# Mutating a minibinder against the chaperone NapD

The target is the chaperone NapD from Thalassotalea.

Target sequence: MKATNSKQTNDGSTESTEYHVASFVAHITPQQTNAFSQEIEAQHGAQVHAVSNDGKVVFTIEAQHQKHIAFVVEQFRNFIGLYSLSPVYHQFLTEE

Starting binder sequence: MNELIKEIIEIILNGKDEEDYKVVMSLLAEYAEENSDEAAKEAYRQIAEYAEENFGEDDEDVFILLALLRIVITLMLKIRRRRERRRR

The two are predicted to dock like this:
């Protein structure tokens, strides 16, 4: 049972209201796919799902804010040997 | 054969670019929303079986498309779980 105090406490509304999932296909020189995959896997909420022999890497990012997804993507935009980095799916839910 | 499965197979036969990846994921995601998780998984299995029977193991574009189809099922389940919390 919660103890009751006469002193009022106003709890701030800091709860997240969004949940995002996104999927990407990167096309990178085949010699760099392992390094790219390892760096992606190090990112919070990111996971590699497939690597093709011709240098395609499929990965997802799961985040509470679209800003985090954008942050991760921009970190990799200039990865050595990267030809393209394409978003192919994005879904979100507003929680409340 | 379900019309959605035929449409996805047609894209797999001809698709090579980012728009094809987007379309394929959107089609299965829509199917999963209108049907059950089991129905979506079965659709993937039929598509994967077709691809295995009709394309070589070295078709990297088909390999990527199948991975994307698997991923959309996984992501839809995560969204659905979160949506159920929302209903409270």
């Amino acid at each position: 049972m919660k103890a009751t105090n006469s002193k009022q406490t106003n709890d701030g509304s800091t709860e997240s209201t969004e949940y995002h999932v996104a999927s990407f296909v990167a096309h990178i020189t085949p010699q760099q796919t392992n390094a790219f995959s390892q760096e992606i896997e190090a990112q919070h909420g990111a996971q590699v799902h497939a690597v093709s022999n011709d240098g395609k890497v499929v990965f997802t990012i799961e985040a509470q804010h679209q800003k985090h997804i954008a942050f991760v993507v921009e970190q990799f935009r200039n990865f050595i040997g990267l030809y393209s980095l394409s978003p192919v799916y994005h879904q979100f839910l507003t929680e409340e | 054969m379900n019309e959605l499965i035929k449409e996805i197979i047609e894209i797999i036969l001809n698709g090579k670019d980012e728009e094809d990846y987007k379309v394929v994921m959107s089609l299965l995601a829509e199917y999963a929303e209108e049907n059950s998780d089991e129905a979506a998984k079965e659709a993937y299995r039929q598509i994967a079986e077709y691809a295995e029977e009709n394309f070589g193991e070295d078709d990297e574009d088909v390999f990527i498309l199948l991975a994307l189809l698997r991923i959309v099922i996984t992501l839809m389940l995560k969204i659905r779980r979160r949506r159920e919390r929302r209903r409270r």

All structures and binding outcomes here are computed predictions, not measurements.

## Tyr21Glu and Ile64Gln

Binder Tyr21, in helix 2, rests on target Val25 and Val88 and hydrogen-bonds to Lys56. Binder Ile64, in helix 4, contacts target Ser52, Lys56 and Val58. The variant is predicted to bind far worse and cannot be placed reliably on NapD. Polar groups probably suit these valines poorly, though either mutation could be responsible. The starting sequence remains the working design.

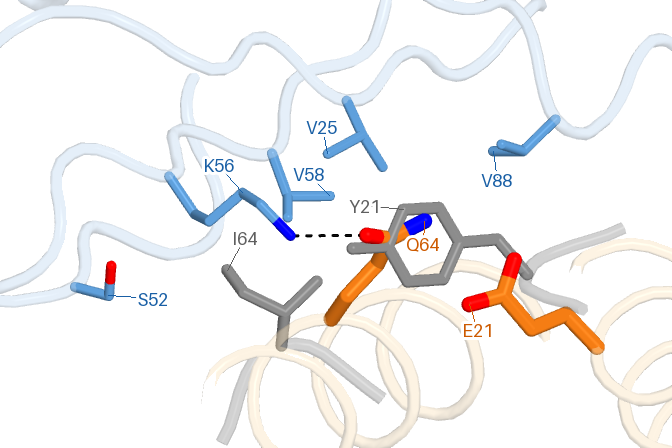
Ile64Gln and Tyr21Glu near target Val25, Ser52, Lys56, Val58 and Val88, with old side chains gray, new ones orange and target residues blue. Each close-up shows one of several predicted models, with close polar atoms joined by dashes; some don't hold up in repeat predictions, and the text doesn't count them.

## Lys78Tyr

Binder Lys78, in helix 4, forms a salt bridge with target Glu62. Tyrosine here is predicted to be deleterious and is dropped. The ring lies against target Tyr19, while binder Ile79 loses target Tyr19 and Val21. An aromatic contact apparently cannot make up for the lost charge pair and the disturbed neighbor.

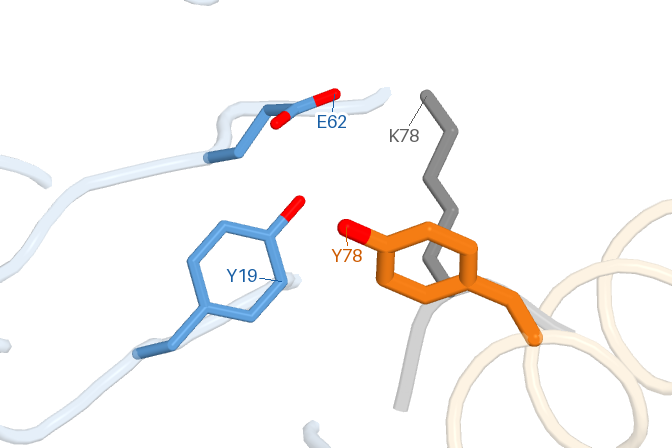
Lys78Tyr with target Tyr19 and Glu62.

## Tyr21Ile and Arg82Tyr

Binder Tyr21 spans target Val25, Val88 and Lys56, while binder Arg82, in helix 4, touches target Tyr19 and pairs with Glu95. The variant comes out behind in the prediction and is set aside. Ile21 holds no lasting contact, and Tyr82 meets only target Leu93. Isoleucine may be too short to replace the ring, but the lost salt bridge could also matter.

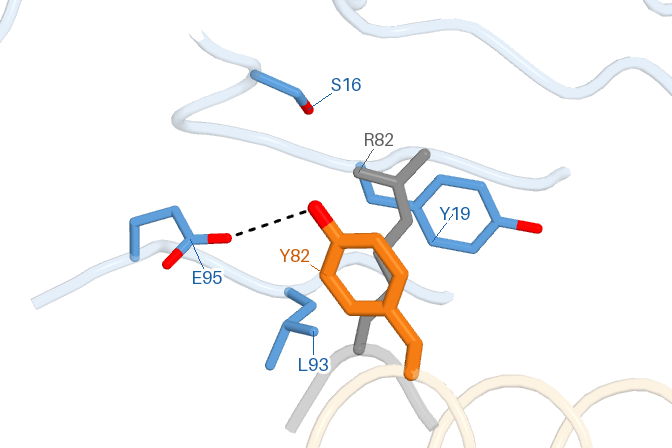
Arg82Tyr with target Ser16, Tyr19, Leu93 and Glu95.

## Lys22Ala and Phe63Leu

Binder Lys22, in helix 2, touches target Val88, and binder Phe63, in helix 4, covers target Ala50 and Ser52. The pair is predicted to bind worse, so the working design stands. Ala22 still reaches the valine, whereas Leu63 no longer holds onto the target. The likelier cost is the ring, whose broad face can cover small strand residues.

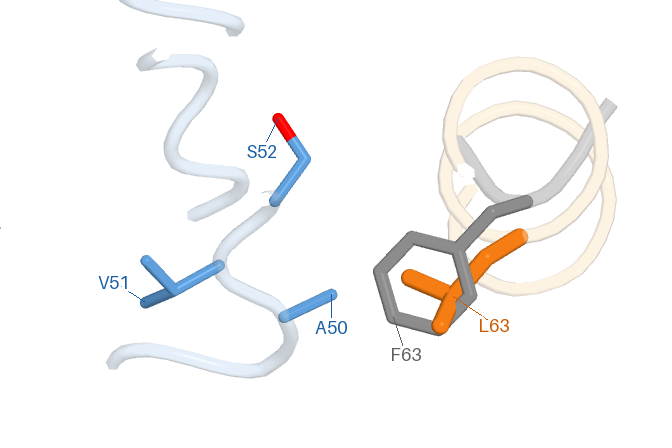
Phe63Leu with target Ala50, Val51 and Ser52.

## Leu75Ile and Arg86Leu

In helix 4, binder Leu75 contacts target Val21, Thr60 and Tyr89. Binder Arg86 lies along target Leu93 and Glu95 and hydrogen-bonds to the Thr94 backbone. These mutations are predicted to be beneficial, and both enter the working design. Ile75 trades target Thr60 for Gln91, and Leu86 keeps both side-chain contacts without the hydrogen bond. Binder Ile71 gains target Thr60 and binder Arg82 gains target Leu93, although binder Val72 and Ile79 lose some packing. A better nonpolar fit is plausible, but neither mutation can be credited alone.

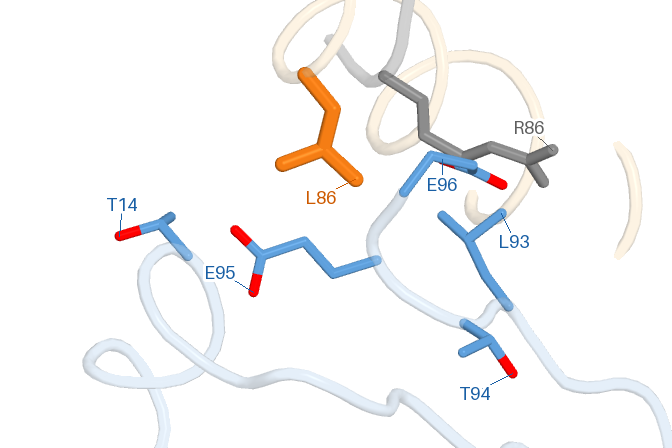
Arg86Leu with target Thr14, Leu93, Thr94, Glu95 and Glu96.

## Glu18Arg, Ile64Gly, Ile79Thr and Arg82Gln

Binder Glu18, in helix 2, hydrogen-bonds to target Ser86, and binder Ile64 covers target Ser52, Lys56 and Val58. Binder Ile79 sits against target Tyr19, Gln91 and Phe92, and binder Arg82 against target Tyr19 and Leu93. The variant falls far behind in the prediction and is discarded. No dependable binding arrangement emerges, perhaps because glycine and threonine remove nonpolar bulk and glycine also destabilizes helices.

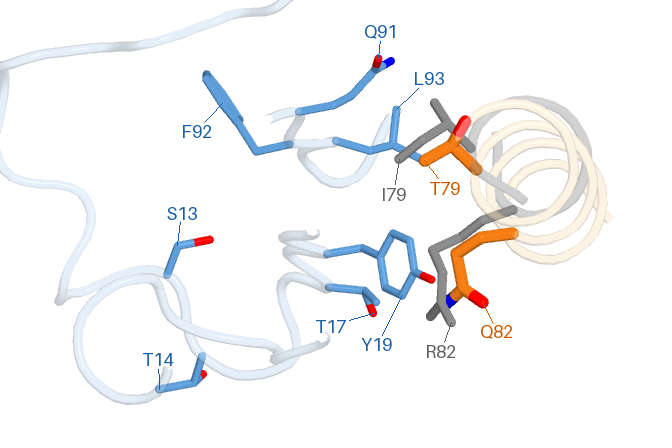
Ile79Thr and Arg82Gln with target Ser13, Thr14, Thr17, Tyr19, Gln91, Phe92 and Leu93.

## Glu60Leu, Phe63Tyr, Ile71Leu and Ile79Gln

Binder Glu60, in helix 4, touches target Ser52, Asn53 and Asp54 and hydrogen-bonds to Asn53. Binder Phe63 covers target Ala50 and Ser52; binder Ile71 meets target His49, Val58 and Thr60; binder Ile79 meets target Tyr19, Gln91 and Phe92. The set is predicted to bind much worse and is not kept. Tyr63 preserves its contacts and Leu71 loses target Val58. Leu60 stays against the loop without hydrogen bonds, and Gln79 only grazes its surroundings. Those last two changes seem the likeliest costs.

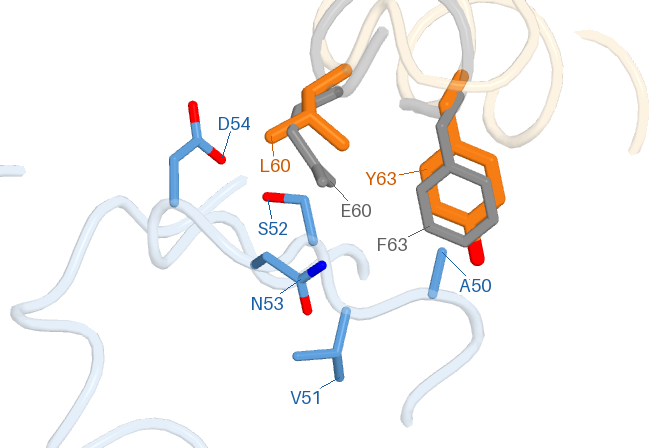
Glu60Leu and Phe63Tyr with target Ala50, Val51, Ser52, Asn53 and Asp54.

## Tyr21His, Met25Lys, Asp61Gly and Arg82Trp

Binder Tyr21 and Met25 share target Val88, and the methionine also reaches target Tyr89. Binder Asp61 forms a salt bridge with target Lys56, and binder Arg82 touches target Tyr19 and Leu93. The combination is predicted to be strongly deleterious and is abandoned. Its position on NapD is uncertain. Placing polar groups on a nonpolar patch while deleting a salt bridge may explain the loss.

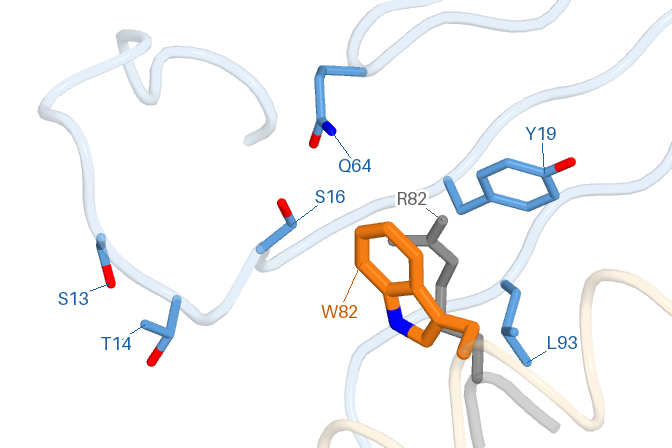
Arg82Trp with target Ser13, Thr14, Ser16, Tyr19, Gln64 and Leu93.

## Lys22Ala, Phe63Val, Ile75Leu and Arg82Lys

Binder Lys22 touches target Val88, and binder Phe63 covers target Ala50 and Ser52. Binder Ile75 contacts target Val21, Tyr89 and Gln91, and binder Arg82 target Tyr19 and Leu93. The variant comes out far behind in the prediction, leaving the working design unchanged. Ala22 and Lys82 retain their partners, but Val63 only brushes target Ala50 and Leu75 loses target Gln91. Thinner packing at these two sites is a likely cause.

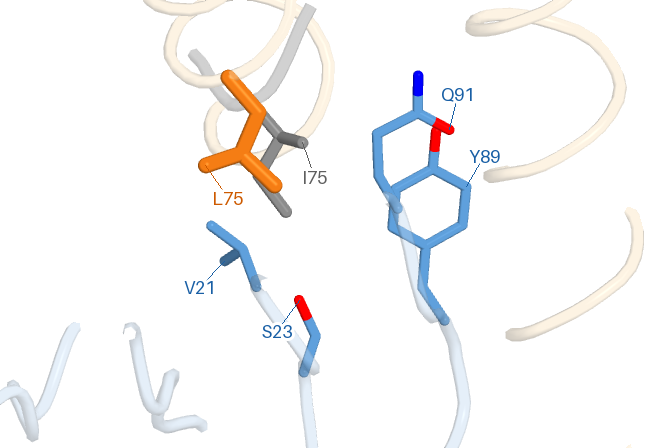
Ile75Leu with target Val21, Ser23, Tyr89 and Gln91.

## Lys22Ile, Ile75Leu, Lys78Tyr and Ile79Trp

Binder Lys22 touches target Val88, and binder Lys78 pairs with target Glu62. Binder Ile75 and Ile79 together cover target Tyr19, Val21, Tyr89, Gln91 and Phe92. This variant is predicted to bind far worse and is dropped. Ile22 keeps its contact and Trp79 spreads onto target Val21 and Leu93, but Leu75 retains only target Val21 and Tyr78 has no stable partner. The tryptophan may crowd its neighbors, and Lys78Tyr is already unfavorable alone.

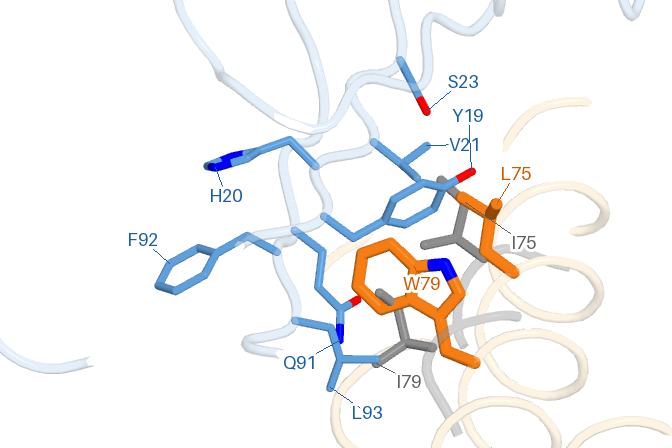
Ile79Trp and Ile75Leu with target Tyr19, His20, Val21, Ser23, Gln91, Phe92 and Leu93.

## Glu18Gly, Glu60Ser, Ile75Leu and Arg85Gln

Binder Glu18 and Glu60 hydrogen-bond to target Ser86 and Asn53, respectively. Binder Ile75 contacts target Val21, Tyr89 and Gln91, while binder Arg85 has no regular partner. The mutations are predicted to be deleterious and are not retained. Gly18 loses its hydrogen bond, Ser60 bonds only to target Asp54, Leu75 again misses target Gln91, and Gln85 stays free. The shortened polar side chains probably anchor the binder less well.

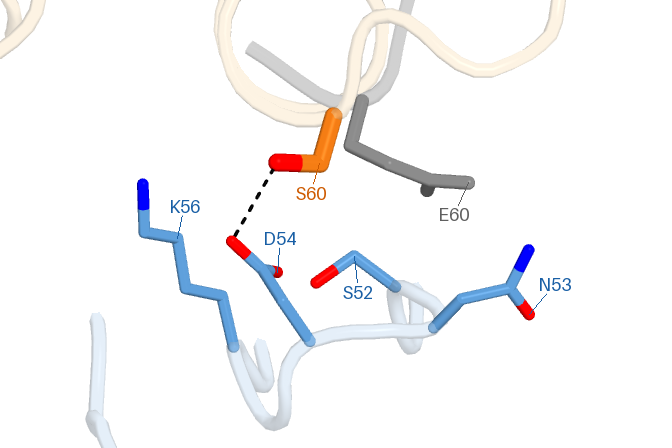
Glu60Ser with target Ser52, Asn53, Asp54 and Lys56.

## Ile79Arg

Binder Ile79 nestles against target Tyr19, Gln91 and Phe92. With arginine in its place, the design is predicted to bind worse, so isoleucine stays. Arg79 gives up these partners for target Leu93, which binder Arg83 stops touching. This largely aromatic site seems to prefer a compact hydrophobic group to a long, charged one.

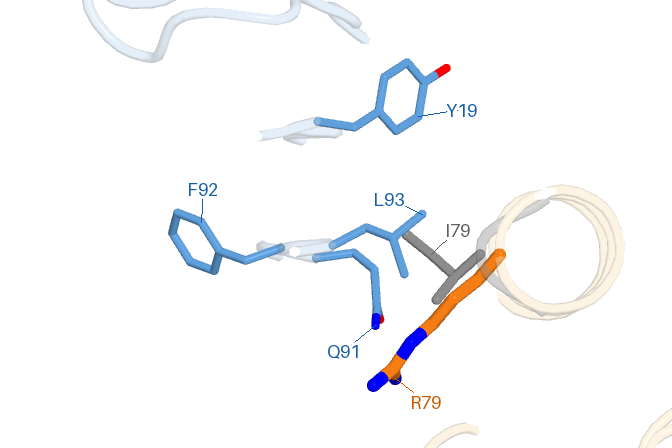
Ile79Arg with target Tyr19, Gln91, Phe92 and Leu93.

## Tyr21Val, Ala29Ile, Glu60Leu and Ile79Gln

In helix 2, binder Tyr21 spans target Val25, Val88 and Lys56, and binder Ala29 touches target Tyr89. Binder Glu60 hydrogen-bonds to target Asn53, and binder Ile79 meets target Tyr19, Gln91 and Phe92. The variant lands far behind in the prediction and is discarded. Modeling finds no trustworthy complex, possibly because widely separated anchors are weakened together.

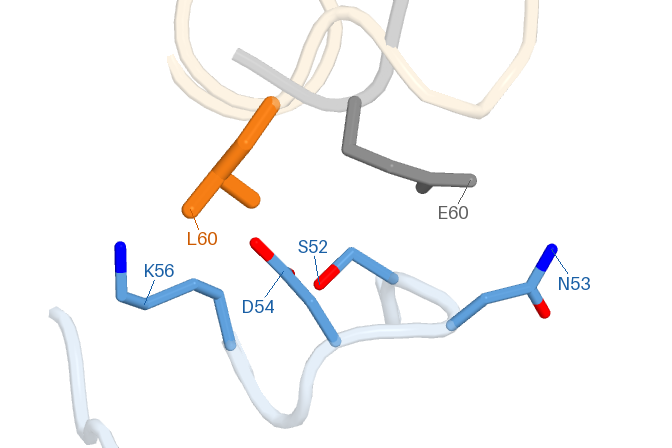
Glu60Leu with target Ser52, Asn53, Asp54 and Lys56.

## Lys16Arg, Glu60Lys, Asp61Arg and Lys78Ile

Binder Lys16, in a loop, grazes target Lys56. Binder Glu60 and Asp61 both lie near the like charge of target Asp54; the former bonds to target Asn53 and the latter pairs with target Lys56. Binder Lys78 pairs with target Glu62. The changes are predicted to be strongly deleterious, and none is kept. Arg16 and Arg61 make no lasting contact, Lys60 touches only target Asp54, and Ile78 rests on target Val21 and Glu62. Binder Leu68 also loses target Val25 and Val58. Any relief of repulsion seems outweighed by the lost salt bridges, hydrogen bonds and packing.

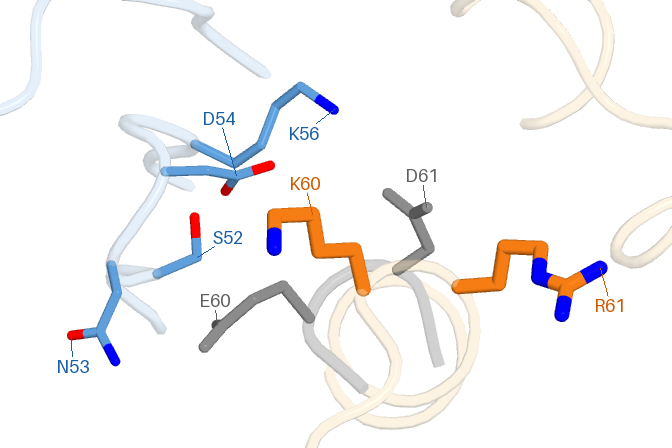
Glu60Lys and Asp61Arg with target Ser52, Asn53, Asp54 and Lys56.

## Ile71Val

Binder Ile71, midway along helix 4, contacts target His49, Val58 and Thr60. Valine is predicted to bind better and joins the working design. Val71 touches only target His49, so the contacts do not explain the gain. Removing a methyl group might ease a tight fit against the sheet.

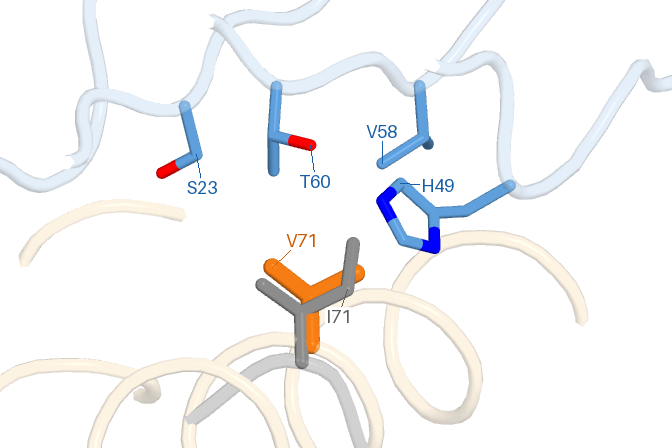
Ile71Val with target Ser23, His49, Val58 and Thr60.

## Tyr21Met, Ala29Leu, Glu60Gly and Leu86Phe

Binder Tyr21 spans target Val25, Val88 and Lys56, and binder Ala29 touches target Tyr89. Binder Glu60 bonds to target Asn53, and binder Leu86 now touches only target Glu95. The variant is predicted to bind much worse and is set aside. Leu29 keeps its partner and Phe86 adds target Leu93, but Met21 disengages and Gly60 merely skims target Ser52. Binder Lys22 and Met25 also lose contacts, suggesting that helix 2 sits less snugly.

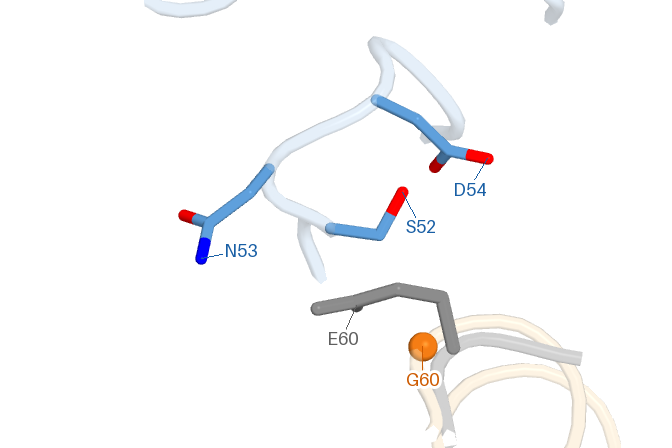
Glu60Gly with target Ser52, Asn53 and Asp54.

## Leu13Lys, Glu60Asp, Thr74Leu and Met76Gln

Binder Leu13, in helix 1, and Thr74, in helix 4, have no consistent target contact. Binder Glu60 bonds to the side chain and backbone of target Asn53, and binder Met76 grazes target Tyr89 and Gln91. The variant comes out ahead in the prediction and becomes the working design. Asp60 hydrogen-bonds to the backbones of target Asn53 and Asp54, despite the nearby like charge. Gln76 hydrogen-bonds to target Tyr89, which binder Val72 also touches again. Leu74 brushes target His49 and Lys13 stays clear of the target. The new hydrogen bonds may account for the gain, though no mutation is isolated.

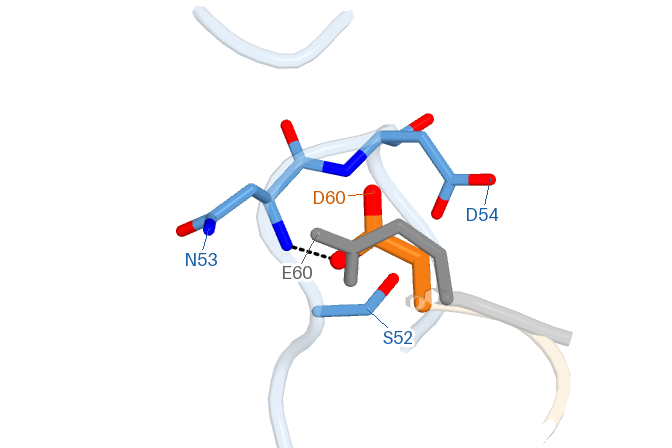
Glu60Asp with target Ser52, Asn53 and Asp54.

## The final design

The best design carries Leu13Lys, Glu60Asp, Ile71Val, Thr74Leu, Leu75Ile, Met76Gln and Arg86Leu. It is predicted to bind far better than the start, with a confidently modeled interface.

Final binder sequence: MNELIKEIIEIIKNGKDEEDYKVVMSLLAEYAEENSDEAAKEAYRQIAEYAEENFGEDDDDVFILLALLRVVILIQLKIRRRRERLRR

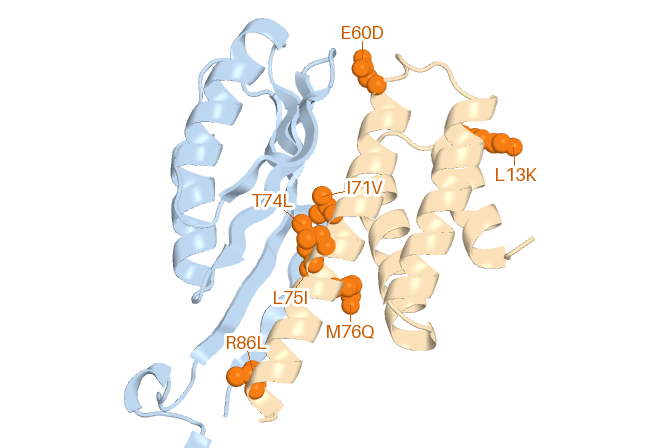
The final complex, with the target pale blue, the binder pale orange and side chains that differ from the start as orange spheres.

## What NapD wants from a binder

The predictions favor nonpolar side chains from helices 2 and 4 laid across the target's strands. Binder Tyr21, Met25, Ile64 and Leu68 cover target Val25, Val58 and Val88, and the ring of binder Phe63 covers target Ala50 and Ser52. Farther along, compact branched residues are favored: binder Val71 at target His49, and binder Ile75 and Ile79 against target Tyr19, Val21, Tyr89, Gln91 and Phe92.

Around this patch, the predictions favor matched polar groups. Binder Lys78 pairs with target Glu62, and binder Asp61 with target Lys56. Binder Asp60 bonds to the backbone of the target's Asn53–Asp54 loop, binder Glu18 to target Ser86, and binder Gln76 to target Tyr89.

The predictions disfavor tyrosine at binder position 78 and arginine at 79, each tested alone. With less certainty, because the mutations come in groups, they also disfavor replacing binder Tyr21 or Ile64, shrinking Phe63, returning to leucine at 75, and removing the acids at 60 and 61. More contact is not always predicted to help, and a slightly smaller side chain can fare better.